Engineer: The surface our nanobody covers combines the N-terminal region and neighbouring strands of a putative transcriptional activator from Rhodobacterales.

The target is: MRTMFEIAGRAPIFRHVPPPDLERLLQRSSVRQLDRGACVYLQGEEAHSLFVVLEGWVKTYRMTPCGNEAVVGIFTKSDSFGEEAALGNQNFVAGAEAVSQGIVLQIDAQVLTQALSGDMVLCQSVLAGAMESNRCLVEHVEQLKSHTGGQRIADFLISLCGDKSGNCTVILPYDKVLIAAWLGMKPESLSRAFRRLKAYGVTIQKDHAIIESVERLAHYADEDPAESWSAKNDCKAERCIGSN

The starting binder is: QVQLQESGGGLVQPGGSLRLSCAASGFTISDAWMSWVRQAPGEGREWVSYIFPKTDSTYYADSVKGRFTIARDNVKNTLYLLMDSLKSDDTAVYYCARSSSDTIILSNFDGIDVWGQGTQVTVSS

The predicted pose of the binder on its target:
């Protein structure tokens, strides 16, 4: 299956690169099989590579001062990670670990950096990918600040469906602790919220979520806590405006 | 002793089909990263197909995609390459190979620790 380069070509940083050029760029890359729990790189390590997930799941995490793990990213098929440190000739700002059995494409940072110096299409593609990643982070921060735990789960499940509508079945990361950490929840809160989502057509089976209607779940995810928040804003805005 | 033994090569007309077999001994084939590599006369070696341990994930060279299928039989401890719609460009010695590590570099064969003896496939009218 020629799909390694097709999978990598769907990554935001490579999406605008013509397939023949991408194959030429990536031919010297390594393919690594990862067992669950395998370390891809450590926080603070000098970045010599970036990665694309071909199969399975990878998390990125930072260690908090208390020694707890703060999950800062989740990556699956066609997602890239580590490029921000690798392309910036910096140290990795987070550790990366396989959370399932999987396969990654490992791309030498110098090969990519050298190609960038002479290829404006590649530069534009990488820049577009960086901007998409930044937009996704802003959206994630907003969800953490303004959505309930149940709405965050709904958004997460919808994101796994991609462009599908109607009935959708998605594979979940095996570790519910990881999902809870990514969504800013405790594991027991996640379990309770999954049970409540059954009323919205979501059934959890071991490592799958069965979604009866993506549209119905999206409606729930978009239910408006902001009207309650807007009442608080009116108090603040009126006070600020009133002090003319 | 770890060994790989290929068989099933031969002469076939264009559009024909063949099945190559690779009997493995001294290790469990489902635990290893297995591949087929071919070498046409006067040319370098070319990756044909990979099969990953335990998951049955498979990858193919563009030149053979849709025509060739890699598979393994864990009961017989045997790797297969099913070749359909054969072309004259497929004429080569086909090798069964085992990788020594979790990593393959796509541009070379340094990660292979066991090679079979090869089996000749000739596609001609």
């Amino acid at each position: 299956m020629r799909t390694m380069f097709e999978i990598a070509g769907r990554a935001p940083i490579f999406r605008h690169v013509p397939p023949p050029d991408l194959e030429r760029l990536l031919q010297r890359s390594s393919v690594r099989q990862l067992d669950r729990g395998a370390c891809v790189y450590l926080q603070g390590e000098e970045a010599h590579s970036l990665f694309v997930v071909l199969e399975g799941w990878v998390k990125t995490y930072r260690m908090t001062p208390c020694g707890n793990e703060a999950v800062v990213g989740i990556f699956t098929k066609s997602d890239s990670f580590g490029e921000e440190a690798a392309l910036g000739n910096q140290n990795f700002v987070a550790g990366a670990e396989a959370v399932s059995q999987g396969i990654v494409l490992q791309i030498d940072a110098q090969v990519l950096t050298q190609a960038l110096s002479g290829d404006m299409v590649l530069c534009q593609s990488v820049l577009a990918g960086a901007m998409e990643s930044n937009r996704c982070l802003v959206e994630h921060v907003e969800q953490l600040k303004s959505h309930t735990g149940g709405q965050r789960i709904a958004d997460f499940l919808i994101s796994l469906c991609g462009d599908k509508s109607g009935n959708c079945t998605v594979i979940l990361p095996y570790d519910k602790v990881l999902i809870a950490a990514w969504l800013g929840m405790k594991p027991e809160s996640l379990s309770r919220a999954f049970r409540r989502l059954k009323a919205y057509g979501v059934t959890i089976q071991k490592d799958h979520a069965i979604i009866e209607s993506v549209e119905r779940l999206a409606h729930y995810a978009d239910e408006d806590p902001a009207e309650s928040w807007s009442a608080k804003n009116d108090c603040k805005a009126e006070r600020c405006i009133g002090s003319n | 002793q770890v060994q790989l033994q290929e068989s099933g090569g031969g002469l076939v007309q264009p559009g024909g089909s063949l099945r190559l077999s690779c009997a493995a001994s001294g290790f469990t084939i489902s635990d290893a990263w297995m591949s087929w590599v071919r070498q046409a006369p006067g040319e370098g070696r070319e990756w044909v197909s990979y099969i990953f341990p335990k998951t049955d994930s498979t990858y193919y060279a563009d030149s053979v995609k849709g025509r060739f299928t890699i598979a393994r039989d864990n009961v017989k401890n045997t790797l297969y390459l099913l070749m359909d719609s054969l072309k004259s460009d497929d004429t080569a010695v086909y090798y069964c190979a085992r990788s020594s590590s979790d990593t393959i570099i796509l541009s070379n064969f340094d990660g292979i620790d066991v090679w079979g003896q090869g089996t000749q496939v000739t596609v001609s009218s």

Analyst: Every structure and binding effect here is computed, and none is measured. The binder's CDR2 lies over target Met4, Glu55 and Ile103, while CDR3 makes backbone hydrogen bonds along target Ser29, Val31 and Gln33.

Engineer: The first step is S57Y/Y59W, in CDR2. How does it fare?

Analyst: It scores below the start. Binder Ser57 originally hydrogen-bonds to target Glu55, and binder Tyr59 rests on target Met4. The variant cannot be placed reliably, so its contacts are unknown, though two larger side chains may crowd this patch.

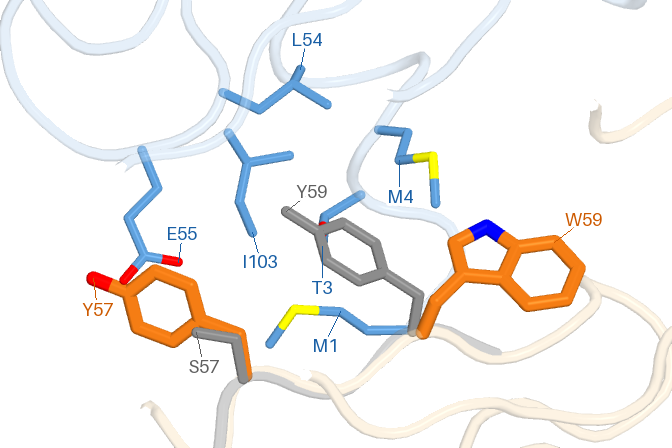
S57Y/Y59W is overlaid on the earlier pose, with old side chains gray, new ones orange, and target residues including Met4 and Glu55 blue. In every panel, a dashed line is a polar contact in that particular model; only those that persist from model to model count as bonds in the text.

Engineer: What about F52W/Y59W?

Analyst: That pair is expected to hurt. Binder Phe52 sits against target Val31 and Ile103, a hydrophobic surface suited to a phenyl ring. Tryptophan may be too bulky at either position, but there is no dependable pose to confirm it.

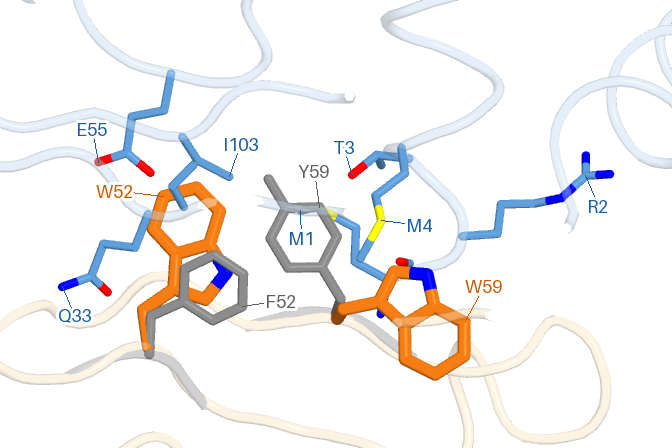
F52W/Y59W is superimposed on the earlier pose near target Met4, Gln33 and Ile103.

Engineer: And L106V/S107I, in CDR3?

Analyst: It is a poorer predicted binder, with an uncertain placement. In the start, binder Leu106 nestles among target Met4, Phe5 and Val31 and bonds through its backbone to target Ser29, while binder Ser107 touches target Arg28. Valine may not fill the leucine's space.

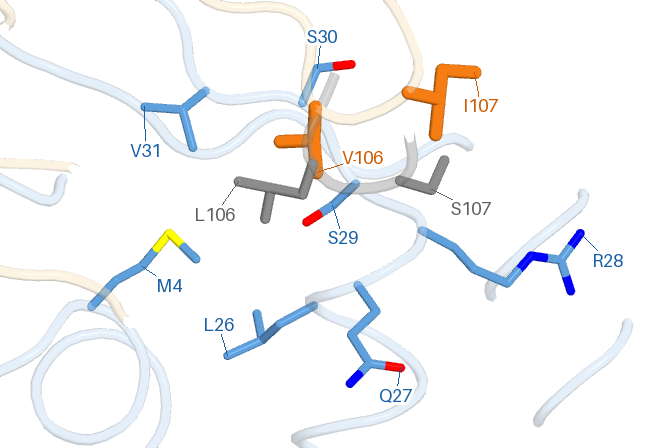
L106V/S107I appears beside target Met4, Arg28, Ser29 and Val31.

Engineer: How does Y59D/D102I/L106N compare?

Analyst: It is predicted to weaken binding, and no clear pose emerges. Both binder 59 and 106 become small and polar where they had covered target Met4, which plausibly costs hydrophobic contact. Binder Asp102 pairs with target Gln33 through the backbone, so that mutation is harder to interpret.

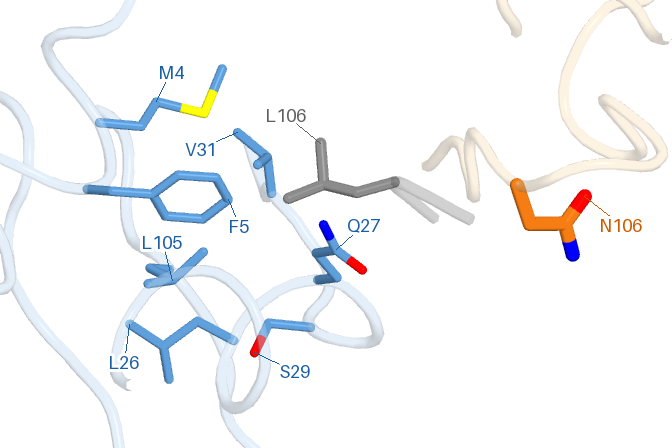
L106N is laid onto the earlier pose among target Met4, Phe5 and Val31.

Engineer: What does Y59D/T103A do?

Analyst: It scores below the start. It removes the binder's ring from target Met4 and trims the threonine lying against target Arg32. Lost packing is a reasonable guess, although the new arrangement is unresolved.

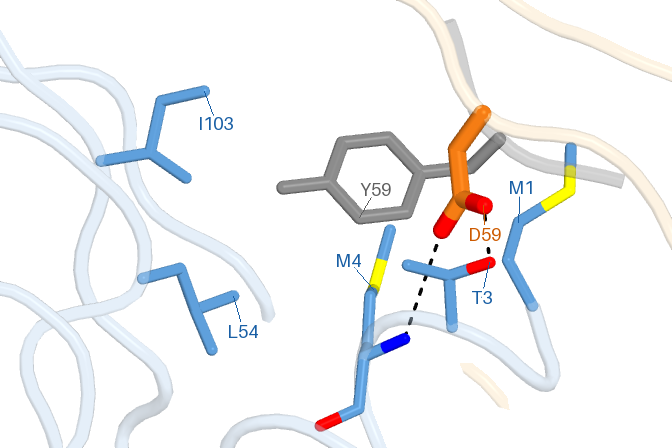
Y59D is shown near target Met4, Leu54 and Ile103.

Engineer: Next is S57Q/Y59N/L106Q.

Analyst: These are expected to hurt, and they leave the pose in doubt. Amides replace the binder's serine at target Glu55 and its tyrosine and leucine at target Met4. Burying amides without hydrogen-bond partners is costly, which may contribute.

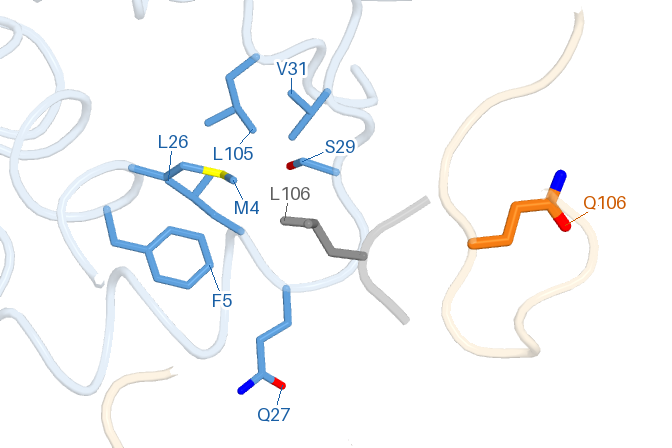
L106Q is overlaid on the earlier pose beside target Met4, Phe5 and Val31.

Engineer: What happens with Y59L/L106S?

Analyst: The result is a poorer predicted binder, with no trustworthy geometry. Binder 59 stays hydrophobic but loses its ring, and serine at binder 106 probably offers target Met4, Phe5 and Val31 too little surface.

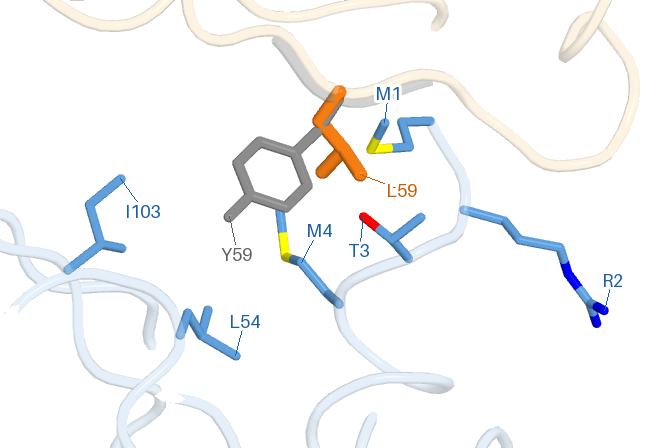
Y59L is set onto the earlier pose near target Met4, Leu54 and Ile103.

Engineer: And F52V/T55N/Y59I, all in CDR2?

Analyst: They are predicted to weaken binding. The original side chains cover target Val31 and Ile103, Gln101, and Met4, respectively. Exchanging the rings for short, branched groups could leave gaps, but the variant's contacts cannot be assigned.

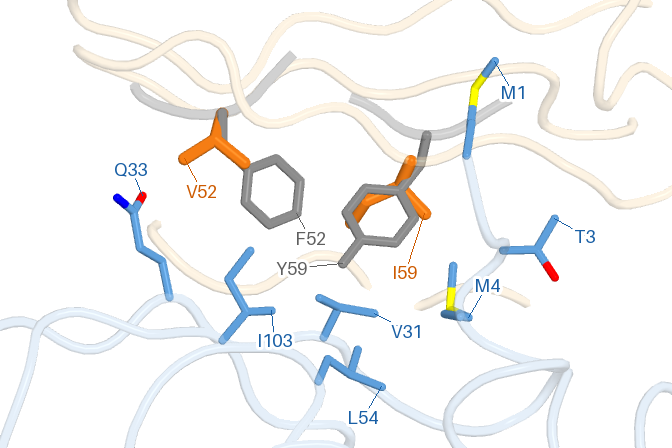
F52V and Y59I appear with target Met4, Val31 and Ile103.

Engineer: How about W33Y/D102Y/L106T?

Analyst: It scores below the start, which remains the current lead. Binder Trp33, in CDR1, and Leu106 both contact target Val31, and both shrink, while binder 102 grows beside target Gln33. Without a settled pose, reduced cover of Val31 is only a possibility.

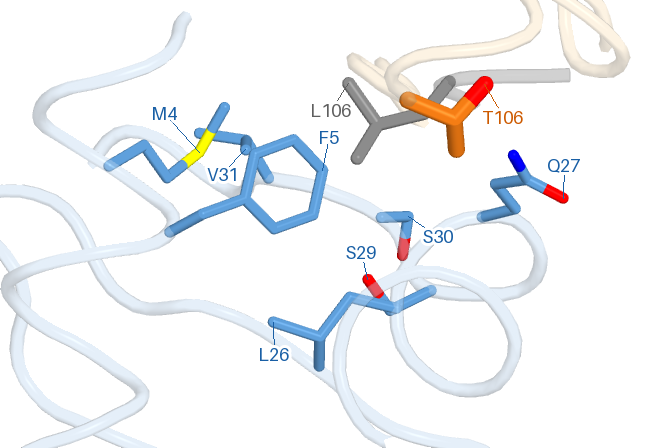
L106T is drawn with target Met4, Phe5 and Val31.

Engineer: What comes of T58S/Y59W/L106D?

Analyst: That combination is expected to hurt, and its placement is unreliable. Binder Thr58 has no consistent contact to lose. Likelier causes are the bulkier ring by target Met4 or a charge in the leucine's hydrophobic site.

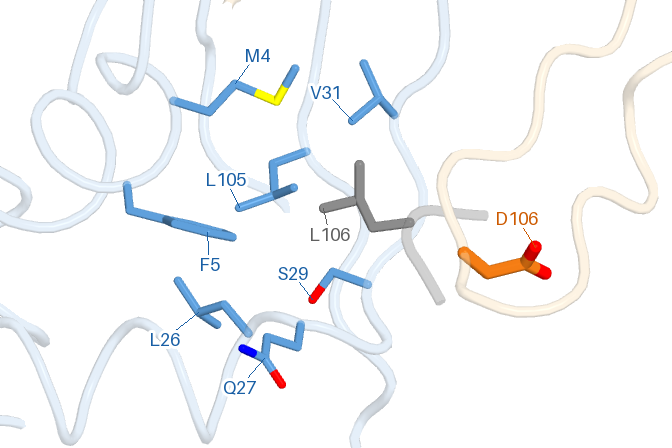
L106D is superimposed on the earlier pose near target Met4, Phe5 and Val31.

Engineer: And P53A/T103I/I105S?

Analyst: It is a far better predicted binder and becomes the current lead. Binder Ile103 keeps the threonine's contact with target Arg32 and adds Ser30, perhaps because isoleucine lies well along the strand and the arginine's hydrocarbon stem. Binder Ala53 only grazes target Gln33, where proline packed, and binder 105 remains peripheral. Binder Ser107 loses its contact with target Arg28. The added packing is suggestive, but no single mutation can take the credit.

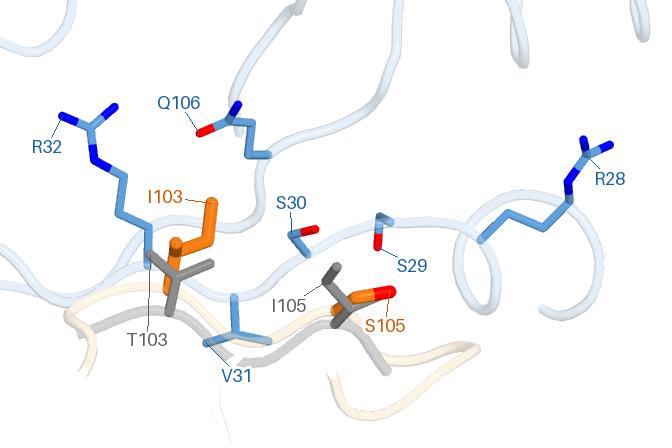
T103I and I105S are shown along target Ser29, Ser30 and Arg32.

Engineer: On that design, what does Y59L/S105Y/L106F do?

Analyst: It scores far below the current lead. Binder Tyr59 covers target Met4 and Ile7, whereas Leu59 merely brushes that patch. Binder Phe106 keeps the backbone bond to target Ser29 and reaches Met4, Gln27 and Ser30, but gives up Phe5. Binder Tyr105 also leans on target Ser30. The new contacts apparently fail to replace the old fit.

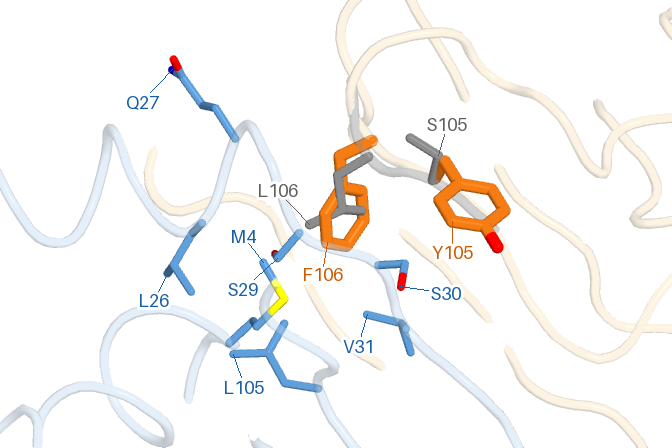
S105Y and L106F appear beside target Met4, Gln27, Ser29 and Ser30.

Engineer: How does I29V/I104L fare?

Analyst: It is predicted to strengthen binding, and both mutations carry forward. Binder 29, in CDR1, makes no lasting target contact in either form, and binder 104 keeps its backbone hydrogen bond to target Val31. The contacts do not explain the gain.

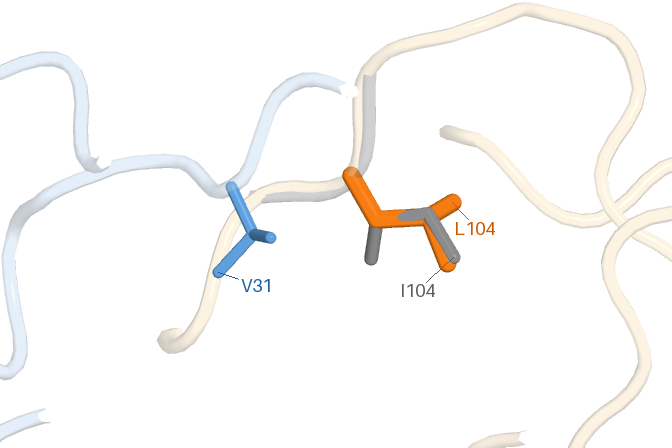
I104L is shown next to target Val31.

Engineer: What about A32Y/D102N?

Analyst: This is a poorer predicted binder than the current lead. Binder Asn102 retains the backbone pairing with target Gln33 and adds a hydrogen bond to that residue's backbone. Binder 32, in CDR1, has no stable contact before or after. Nothing in those contacts accounts for the decline.

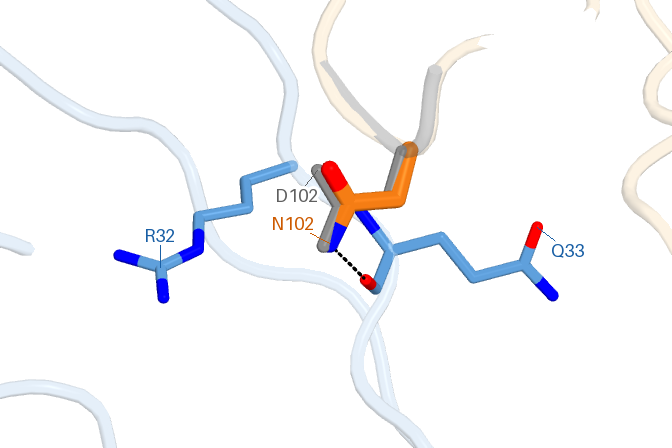
D102N is drawn with target Arg32 and Gln33.

Engineer: And A32Y/Y59F/D102N?

Analyst: It scores about level with the current lead, which stays. Only Y59F separates this from the previous step, so that mutation is expected to help. Binder Tyr59 lies on target Thr3 and Met4, whereas Phe59 meets Met4, Ile7, Leu54 and Ile103. Losing the hydroxyl probably lets the ring settle into this hydrophobic patch. Binder Asp62 and Lys65, in the framework, also gain contact with target Thr3.

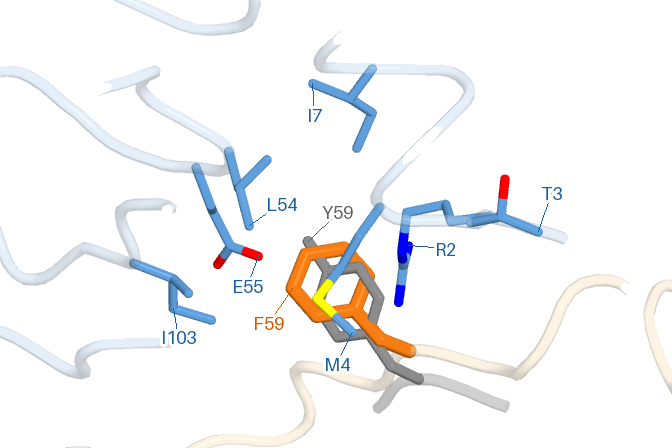
Y59F appears among target Met4, Ile7, Leu54 and Ile103.

Engineer: What is the effect of D102N/G111P?

Analyst: It is predicted to weaken binding greatly. Binder Asn102 again adds its bond to target Gln33, and the framework again gains contact with target Thr3, so the contacts offer no explanation. Binder 111 has no steady partner on the target, but replacing flexible glycine with proline may strain CDR3.

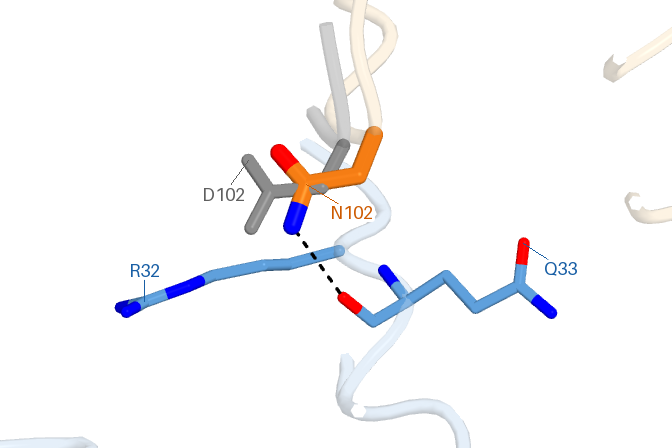
D102N is shown against target Arg32 and Gln33.

Engineer: How does S57T/Y59F/I112L compare?

Analyst: It scores above the current lead and replaces it. Binder Thr57 preserves the hydrogen bond to target Glu55 and, with its extra methyl group, packs against target Glu55 and Ile103. Binder Phe59 again occupies the hydrophobic patch, while binder 112 still lacks a regular contact. Binder Trp47 now touches target Met4, binder Tyr50 shifts from Met4 to target Val31, and binder Asp62 hydrogen-bonds to target Thr3. Only Y59F has separate support.

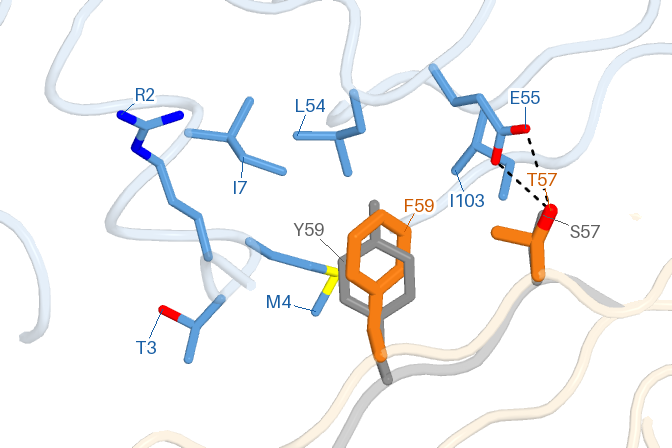
S57T and Y59F are drawn with target Met4, Ile7, Leu54, Glu55 and Ile103.

Engineer: Which design is best overall?

Analyst: The one carrying I29V/P53A/S57T/Y59F/T103I/I104L/I105S/I112L. It is a far better predicted binder than the start, with a confidently modelled interface.

Its sequence is: QVQLQESGGGLVQPGGSLRLSCAASGFTVSDAWMSWVRQAPGEGREWVSYIFAKTDTTFYADSVKGRFTIARDNVKNTLYLLMDSLKSDDTAVYYCARSSSDILSLSNFDGLDVWGQGTQVTVSS

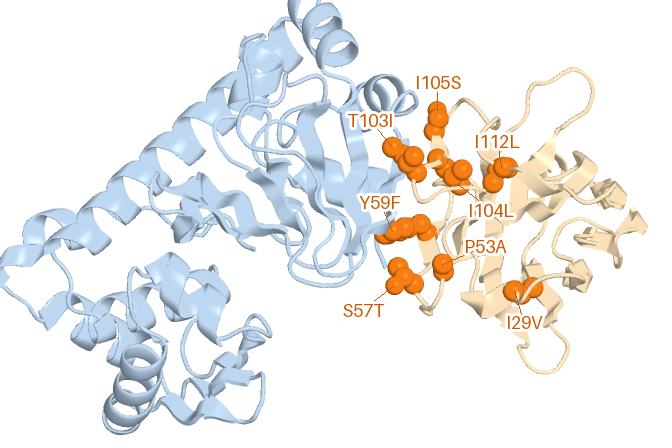
The final complex shows the target in pale blue, the binder in pale orange, and side chains changed from the start as orange spheres.

Engineer: So what does this target want from a binder?

Analyst: The predictions favor closely fitted hydrophobic side chains beside a backbone-paired CDR3. In CDR2, that means Phe59 for target Met4, Ile7, Leu54 and Ile103, and a small hydroxyl residue such as Thr57 for target Glu55. Binder Phe52 and Trp33 cover target Val31 and Gln33. In CDR3, positions 102, 104 and 106 supply the backbone bonds, Ile103 lies along target Ser30 and Arg32, and Leu106 fits against target Met4, Phe5 and Val31.

The predictions disfavor designs with tryptophan or a nonaromatic residue at binder 59, replacements for binder Phe52 or Leu106, or proline at binder 111, although each of these comes with other mutations. An extra hydrogen bond, as with binder Asn102, is not enough reason to expect stronger binding.